# Nanobody mutations against a Pseudofrankia helix-turn-helix domain protein

The target, a helix-turn-helix domain protein from Pseudofrankia: MAANRTSTSVRTPLPHELREERRQAGRTQREVADEMDWSESKIYRIEKGEVGISTTDLKALLSYYRVTDEDRISYLIRMRRAGREAGPPGS

The starting nanobody, numbered sequentially along its chain: EVQLVESGGGLVQTGGSLRLSCTASGSISNILFMGWYRQVPGTQYELVAGITIFGSIHYEDSVKGRFTISRDNAKNTLYLQMNSLKPEDTGMYYCAGLTVDRPRRSWGQGTQVTVSS

Here is the predicted structure of the unmutated complex.
Amino acid sequence: MAANRTSTSVRTPLPHELREERRQAGRTQREVADEMDWSESKIYRIEKGEVGISTTDLKALLSYYRVTDEDRISYLIRMRRAGREAGPPGS
Amino acid sequence: EVQLVESGGGLVQTGGSLRLSCTASGSISNILFMGWYRQVPGTQYELVAGITIFGSIHYEDSVKGRFTISRDNAKNTLYLQMNSLKPEDTGMYYCAGLTVDRPRRSWGQGTQVTVSS
């Protein structure tokens, strides 16, 4: 509950899609944490959308999952960028 | 750029239904993601439902089984069928779309949904 999110960040499907990429790669959250040198809590929070992921970490994660389709990779990077933006203008 | 226009909001009793529509115009052939977001005043925006270019459909847990998102490509329209509405579904609903050629989502003006007890 104590996640430090601003009211200006607006979620995308990226957290869910990263969970699905991990599941399709056959990896546990512990295995990801070990590979990325993260706490297991960090991958859990990323997949819940509670914390963001840097572009560098996203690329490393997708490489670890063996995601090689350039259109898929580009889409996920675009979704990451969109997830940092504020909500609708003039709301 | 894509322009998005929402419609279909209104006042409805608990247990009722509404169908939201979002019509896209402009450069719509390049849409990577379209979705519905909602905001209760004083809260963060919540992704209610979305469809990706890859055909994946995403729902917020609290609306699964009650809401259905769909797309009519011939009409460039995204729909949200909202059934079994509850007071906690009350909020401003926005359509958003992400295109391949823009880094930011395009947003509609929003449509109010109010669910009375």

All structures and binding effects here are model predictions, not experimental findings.

## V100I

What does V100I do in the binder's CDR3?

In silico, it performs on a par with the starting design, which stays the current lead. Both Val100 and Ile100 hydrogen-bond to target Arg78 through their backbone, so the extra carbon probably matters little.

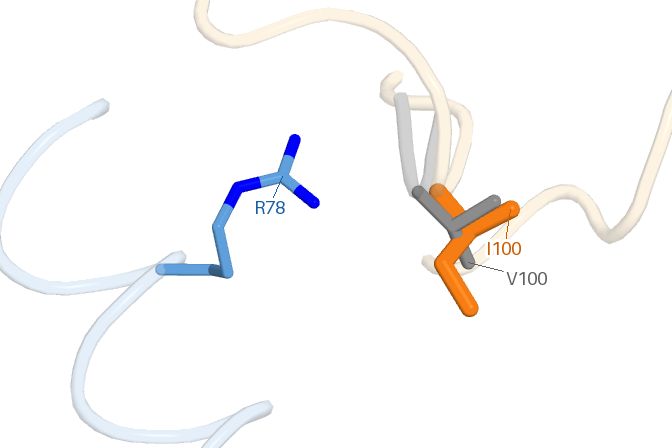
V100I beside target Arg78, with the old side chain gray, the new one orange and target residues blue. Here and below, any dashes link polar atoms that lie close in one sampled model; a bond that most other predictions lack is treated as absent in the text.

## T52R

How does T52R, in CDR2, compare?

It is expected to be a much weaker binder. Thr52 rests against target Tyr75, whereas the arginine variant cannot be placed reliably. A long, charged side chain may not fit here.

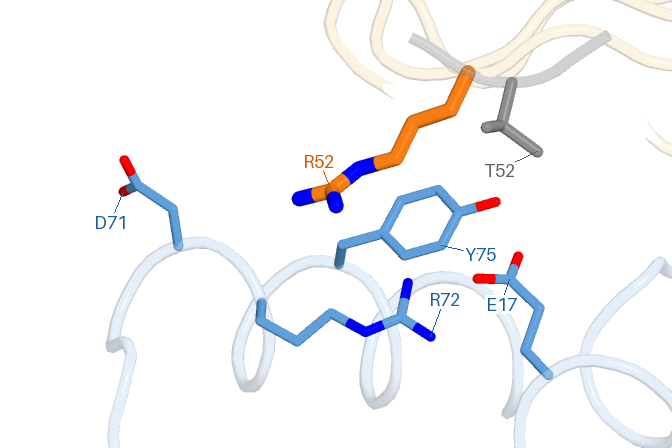
T52R with target Glu17, Asp71, Arg72 and Tyr75.

## L98Y

What follows from L98Y in CDR3?

This variant underperforms in silico. Leu98 touches Arg78 and Met79 on a target helix, while Tyr98 shifts to Met79 and Ala82. Binder Leu47 gains a backbone hydrogen bond with target Val10, but Tyr37 and Tyr45 lose contact with that valine, and Arg105 loses its hydrogen bond to it. The larger ring may unsettle the neighboring interface.

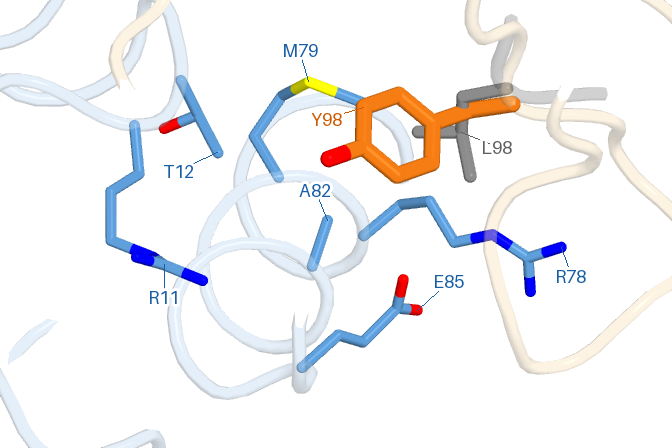
L98Y with target residues including Arg78, Met79 and Ala82.

## L98M and D101S

How do the CDR3 mutations L98M and D101S fare together?

Predicted binding is essentially unchanged. Met98, flexible and nonpolar, preserves leucine's contacts with target Arg78 and Met79. Asp101 only grazes Arg78, and Ser101 has no lasting contact. Binder Tyr37 and Tyr45 again leave target Val10 as Leu47 bonds to it, so that shift need not be costly.

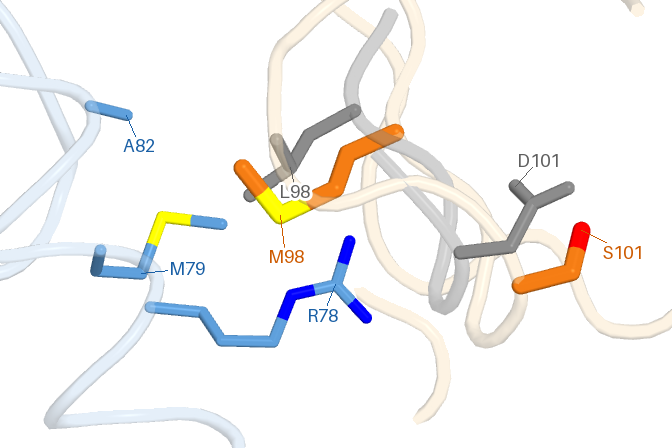
L98M and D101S with target Arg78, Met79 and Ala82.

## F33L and L98F

What happens when F33L in CDR1 accompanies L98F in CDR3?

The pair underperforms badly in silico. In the current lead, Phe33 lies against target Pro13 and Met79, and Leu98 also touches Met79. The variant has no dependable binding position, and the loss cannot be assigned to either mutation.

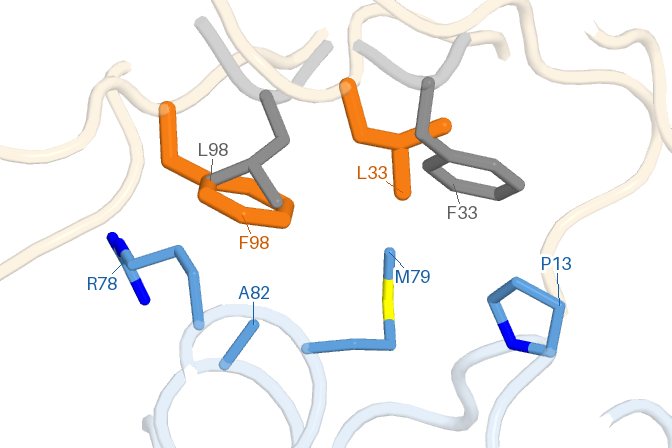
F33L and L98F with target Pro13, Arg78, Met79 and Ala82.

## F33K

And F33K, in CDR1?

A far weaker binder is expected, and its placement is uncertain. Target Pro13 and Met79 offer a nonpolar surface that plausibly suits a phenyl ring much better than a charged lysine.

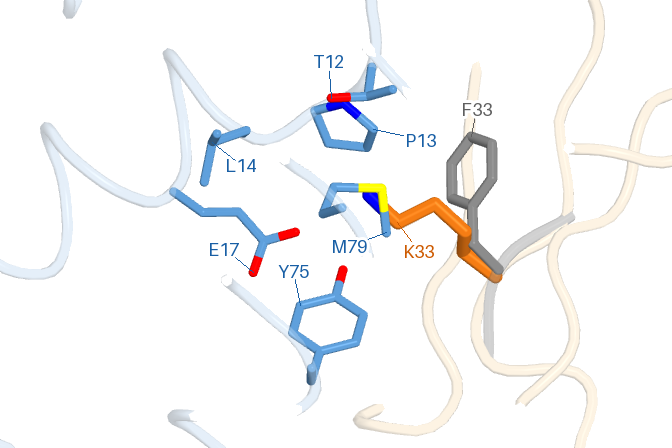
F33K laid onto the earlier design's pose, with target residues including Pro13 and Met79.

## L98Q

How does CDR3 respond to L98Q?

The variant underperforms in silico and yields no trustworthy pose. Glutamine is close to methionine in size, so its polar amide is the likelier problem where leucine meets target Arg78 and Met79.

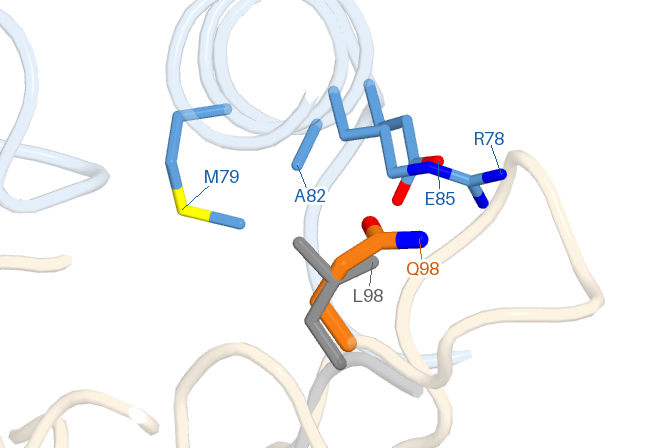
L98Q with target Arg78, Met79, Ala82 and Glu85.

## R102V

What is the effect of R102V in CDR3?

It ties with the current lead in silico. Val102 makes the same backbone hydrogen bond to target Arg78 as Arg102, suggesting that the binder's positive charge is dispensable here.

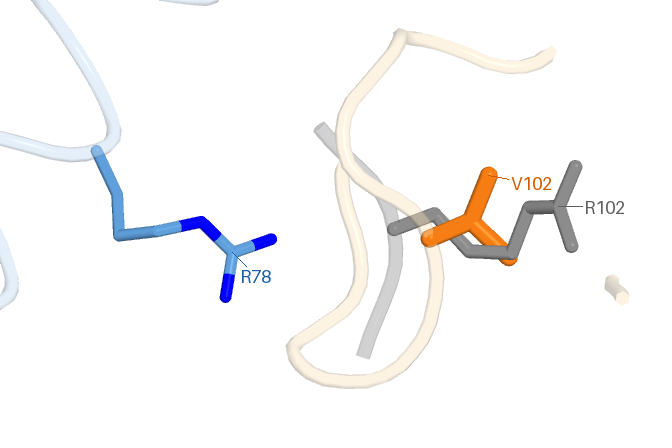
R102V beside target Arg78.

## L32T and H58F

Where do L32T in CDR1 and H58F in CDR2 leave the design?

Predicted binding stays about level, and neither mutation is kept. Leu32 spans target Tyr75 and Arg78, but the shorter Thr32 reaches only Tyr75. His58 touches target Pro13, His16 and Glu17, and Phe58 retains just His16. The tie could conceal opposing effects.

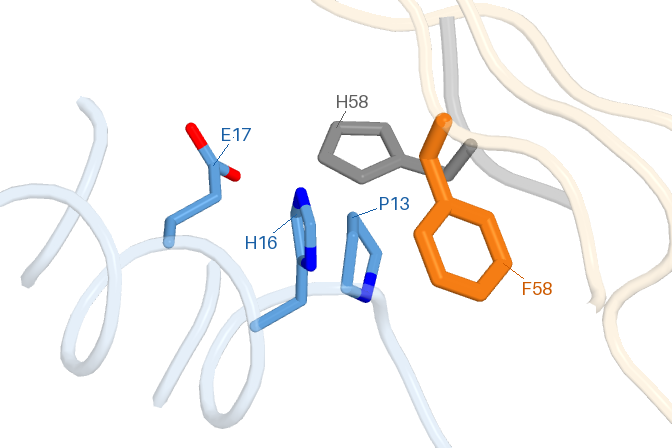
H58F with target Pro13, His16 and Glu17.

## T52F

What comes of T52F in CDR2?

It is expected to be a weaker binder. Threonine's contact with target Tyr75 gives way to an unresolved binding position. As with arginine, bulk may be the obstacle.

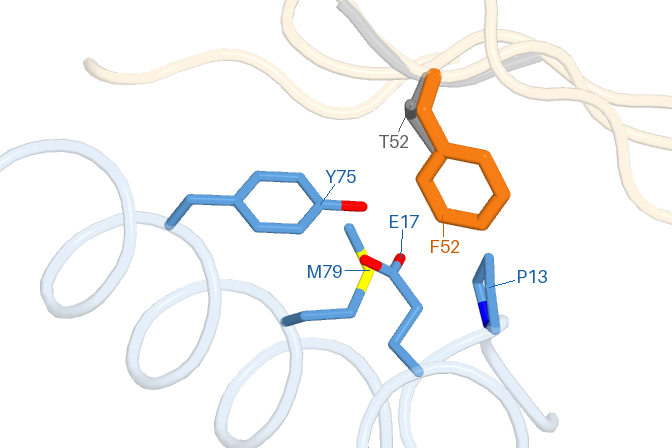
T52F laid onto the earlier design's pose, with target Pro13, Glu17, Tyr75 and Met79.

## H58F

How does H58F do by itself?

It outperforms the starting design in silico and becomes the current lead. Phe58 keeps histidine's contacts with target Pro13 and His16 but drops Glu17, and binder Tyr45 loses a hydrogen bond to target Ser91. Since no contact is added, the gain may come from a more hydrophobic ring against the proline. The result also suggests that L32T cancelled this benefit earlier.

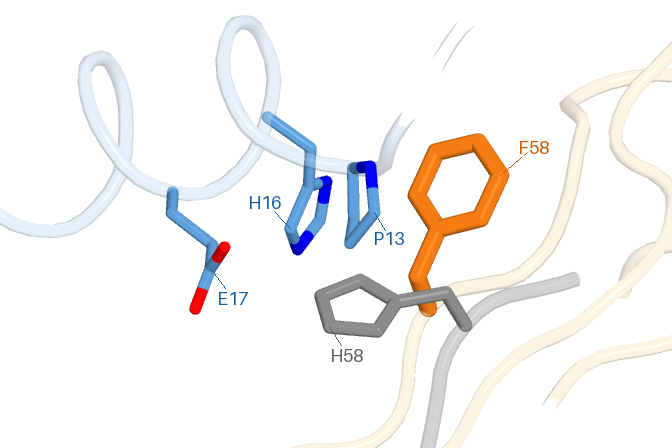
H58F alone, with target Pro13, His16 and Glu17.

## L98Y and R105Y

What do L98Y and R105Y do together in CDR3?

They underperform the current lead in silico. Tyr98 again trades target Arg78 for Ala82. Arg105 hydrogen-bonds to the backbone of target Val10, Arg11 and Ala82; Tyr105 stays against Val10, Ala82 and Glu85 but lacks those bonds. Binder Thr99 and Arg102 also lose their backbone bonds to Arg78. L98Y was already unfavorable alone, so the share due to R105Y is unclear.

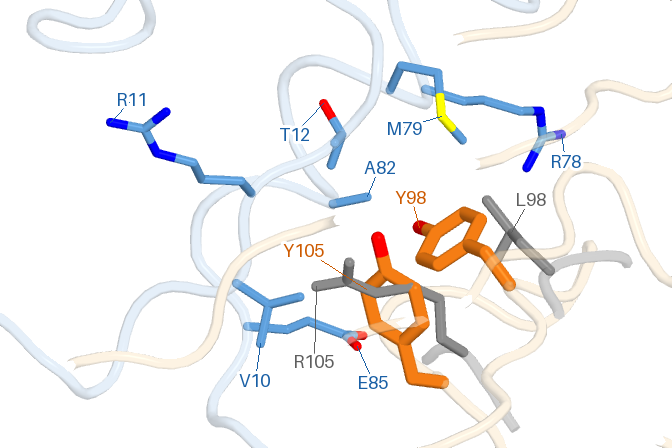
L98Y and R105Y with target residues including Val10, Arg11, Arg78, Ala82 and Glu85.

## T52N

What does T52N change in CDR2?

The variant is expected to be a much stronger binder and takes over as the current lead. Asn52 keeps threonine's contact with target Tyr75 and adds hydrogen bonds to Tyr75 and Glu17. Its compact amide can both donate and accept hydrogen bonds, and apparently reaches these partners without the bulk of arginine or phenylalanine.

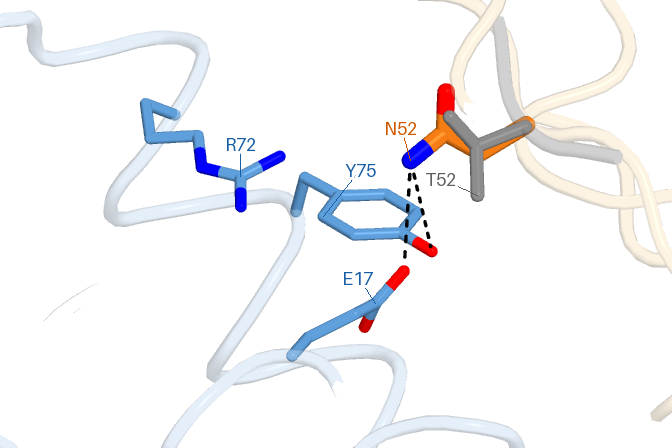
T52N with target Glu17, Arg72 and Tyr75.

## I31F and R102G

How does the design fare with I31F in CDR1 and R102G in CDR3?

It outperforms the current lead in silico, so both mutations are carried forward. Neither Ile31 nor Phe31 holds a contact with the target, and Gly102 keeps the backbone bond to target Arg78. Binder Leu98 actually loses target Met79, and binder Arg104 loses Glu85. The contacts do not explain the gain, and neither mutation can be credited alone.

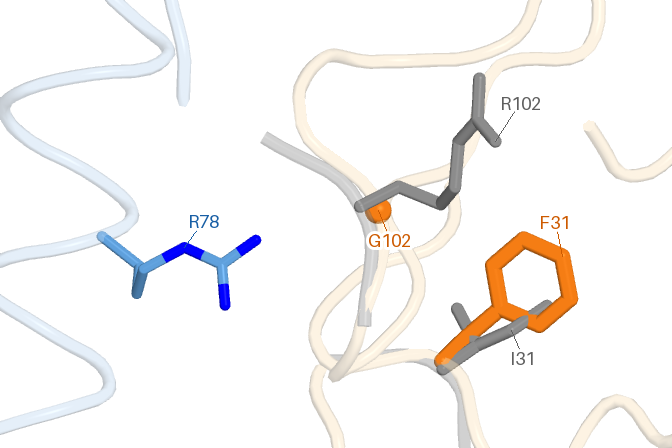
I31F and R102G, with target Arg78.

## S29T

What does S29T do in CDR1?

Predicted binding hardly moves, and the current lead stands. Neither serine nor threonine engages the target consistently, so the added methyl group probably has nothing to act on.

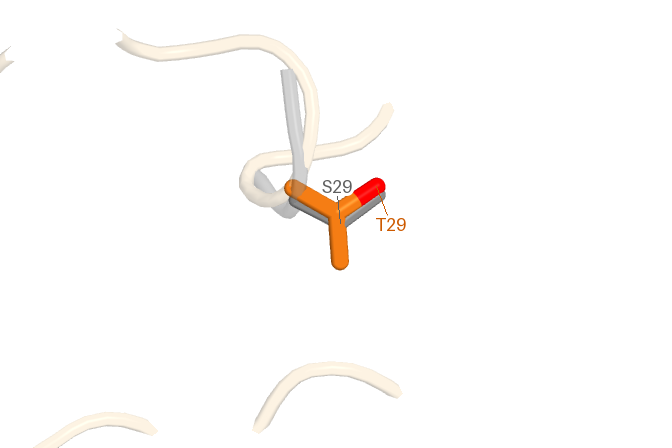
S29T, with no target residue close enough to be drawn.

## P103I and R105F

What results from pairing P103I and R105F in CDR3?

Weaker binding is expected. Pro103 makes a backbone hydrogen bond to target Arg81, while Ile103 merely brushes Glu85. Phe105 still touches target Val10 and Ala82 but gives up arginine's hydrogen bonds and its salt bridge with Glu85. Binder Phe58 also leaves target Pro13. The missing polar contacts are a plausible cause, though either mutation could be responsible.

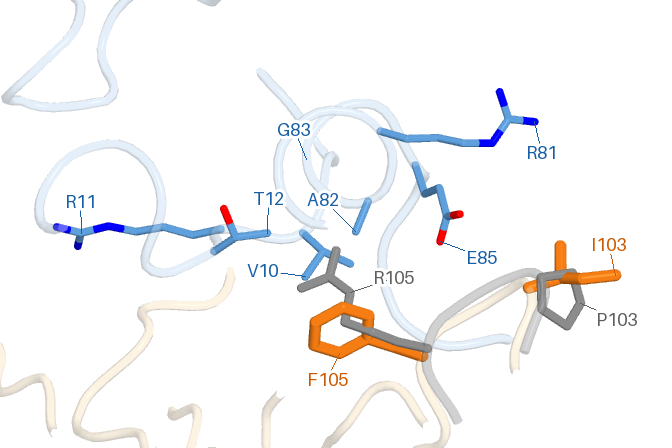
P103I and R105F with target residues including Val10, Arg81, Ala82 and Glu85.

## L32Y and R105S

How do L32Y in CDR1 and R105S in CDR3 compare with the current lead?

This variant underperforms in silico. Tyr32 preserves leucine's contacts with target Tyr75 and Arg78. Ser105 hydrogen-bonds to target Glu85 but loses the salt bridge and arginine's links to Val10, Arg11 and Ala82. That points toward R105S, although the mutations are not tested separately.

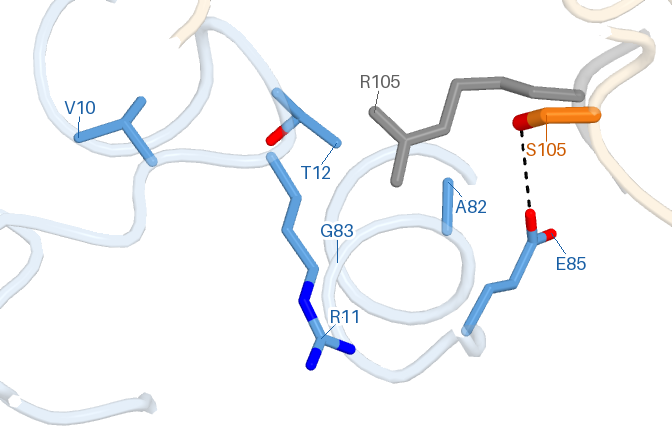
R105S with target residues including Val10, Arg11, Ala82 and Glu85.

## The final design

The best design carries I31F, T52N, H58F and R102G. It is expected to be a far stronger binder than the starting nanobody, and its interface is predicted with confidence.

Its sequence: EVQLVESGGGLVQTGGSLRLSCTASGSISNFLFMGWYRQVPGTQYELVAGINIFGSIFYEDSVKGRFTISRDNAKNTLYLQMNSLKPEDTGMYYCAGLTVDGPRRSWGQGTQVTVSS

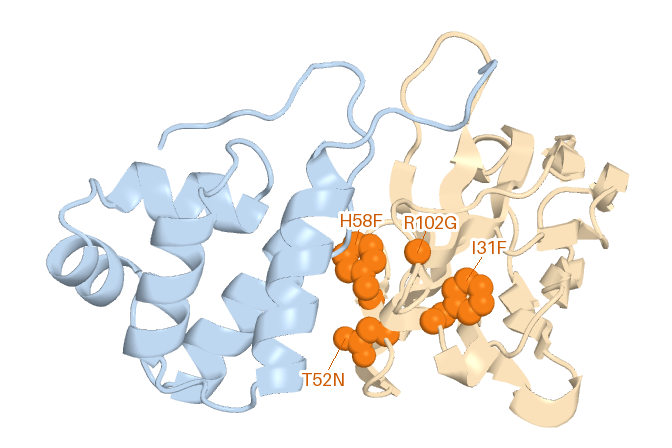
The final complex, with the target pale blue, the binder pale orange and side chains that differ from the start as orange spheres.

## What does this target want from a binder?

The predictions favor a compact hydrogen-bonding side chain at binder position 52, where asparagine links target Glu17 and Tyr75 and the bulky replacements fare poorly. Around target Pro13 they favor nonpolar rings, Phe33 and Phe58, and they strongly disfavor lysine at 33. Leu32 and Phe54 complete the cover over target Tyr75.

At binder position 98, beside target Arg78, the predictions favor leucine and appear to tolerate methionine, while tyrosine and glutamine are best avoided. Binder residues 99, 100 and 102 hold Arg78 through their backbone, which probably explains why the side-chain changes tried at 100 and 102 are accommodated.

Arg105 seems worth keeping for its bonds to the target's backbone and its salt bridge with Glu85. Every variant that replaces it underperforms in silico, though each carries a second mutation. Finally, framework residues Tyr37, Tyr45, Leu47 and Trp107 supply aromatic and nonpolar surfaces for the target's loops around Val10, Pro13 and Pro88, a role seen in the models but not tested by mutation.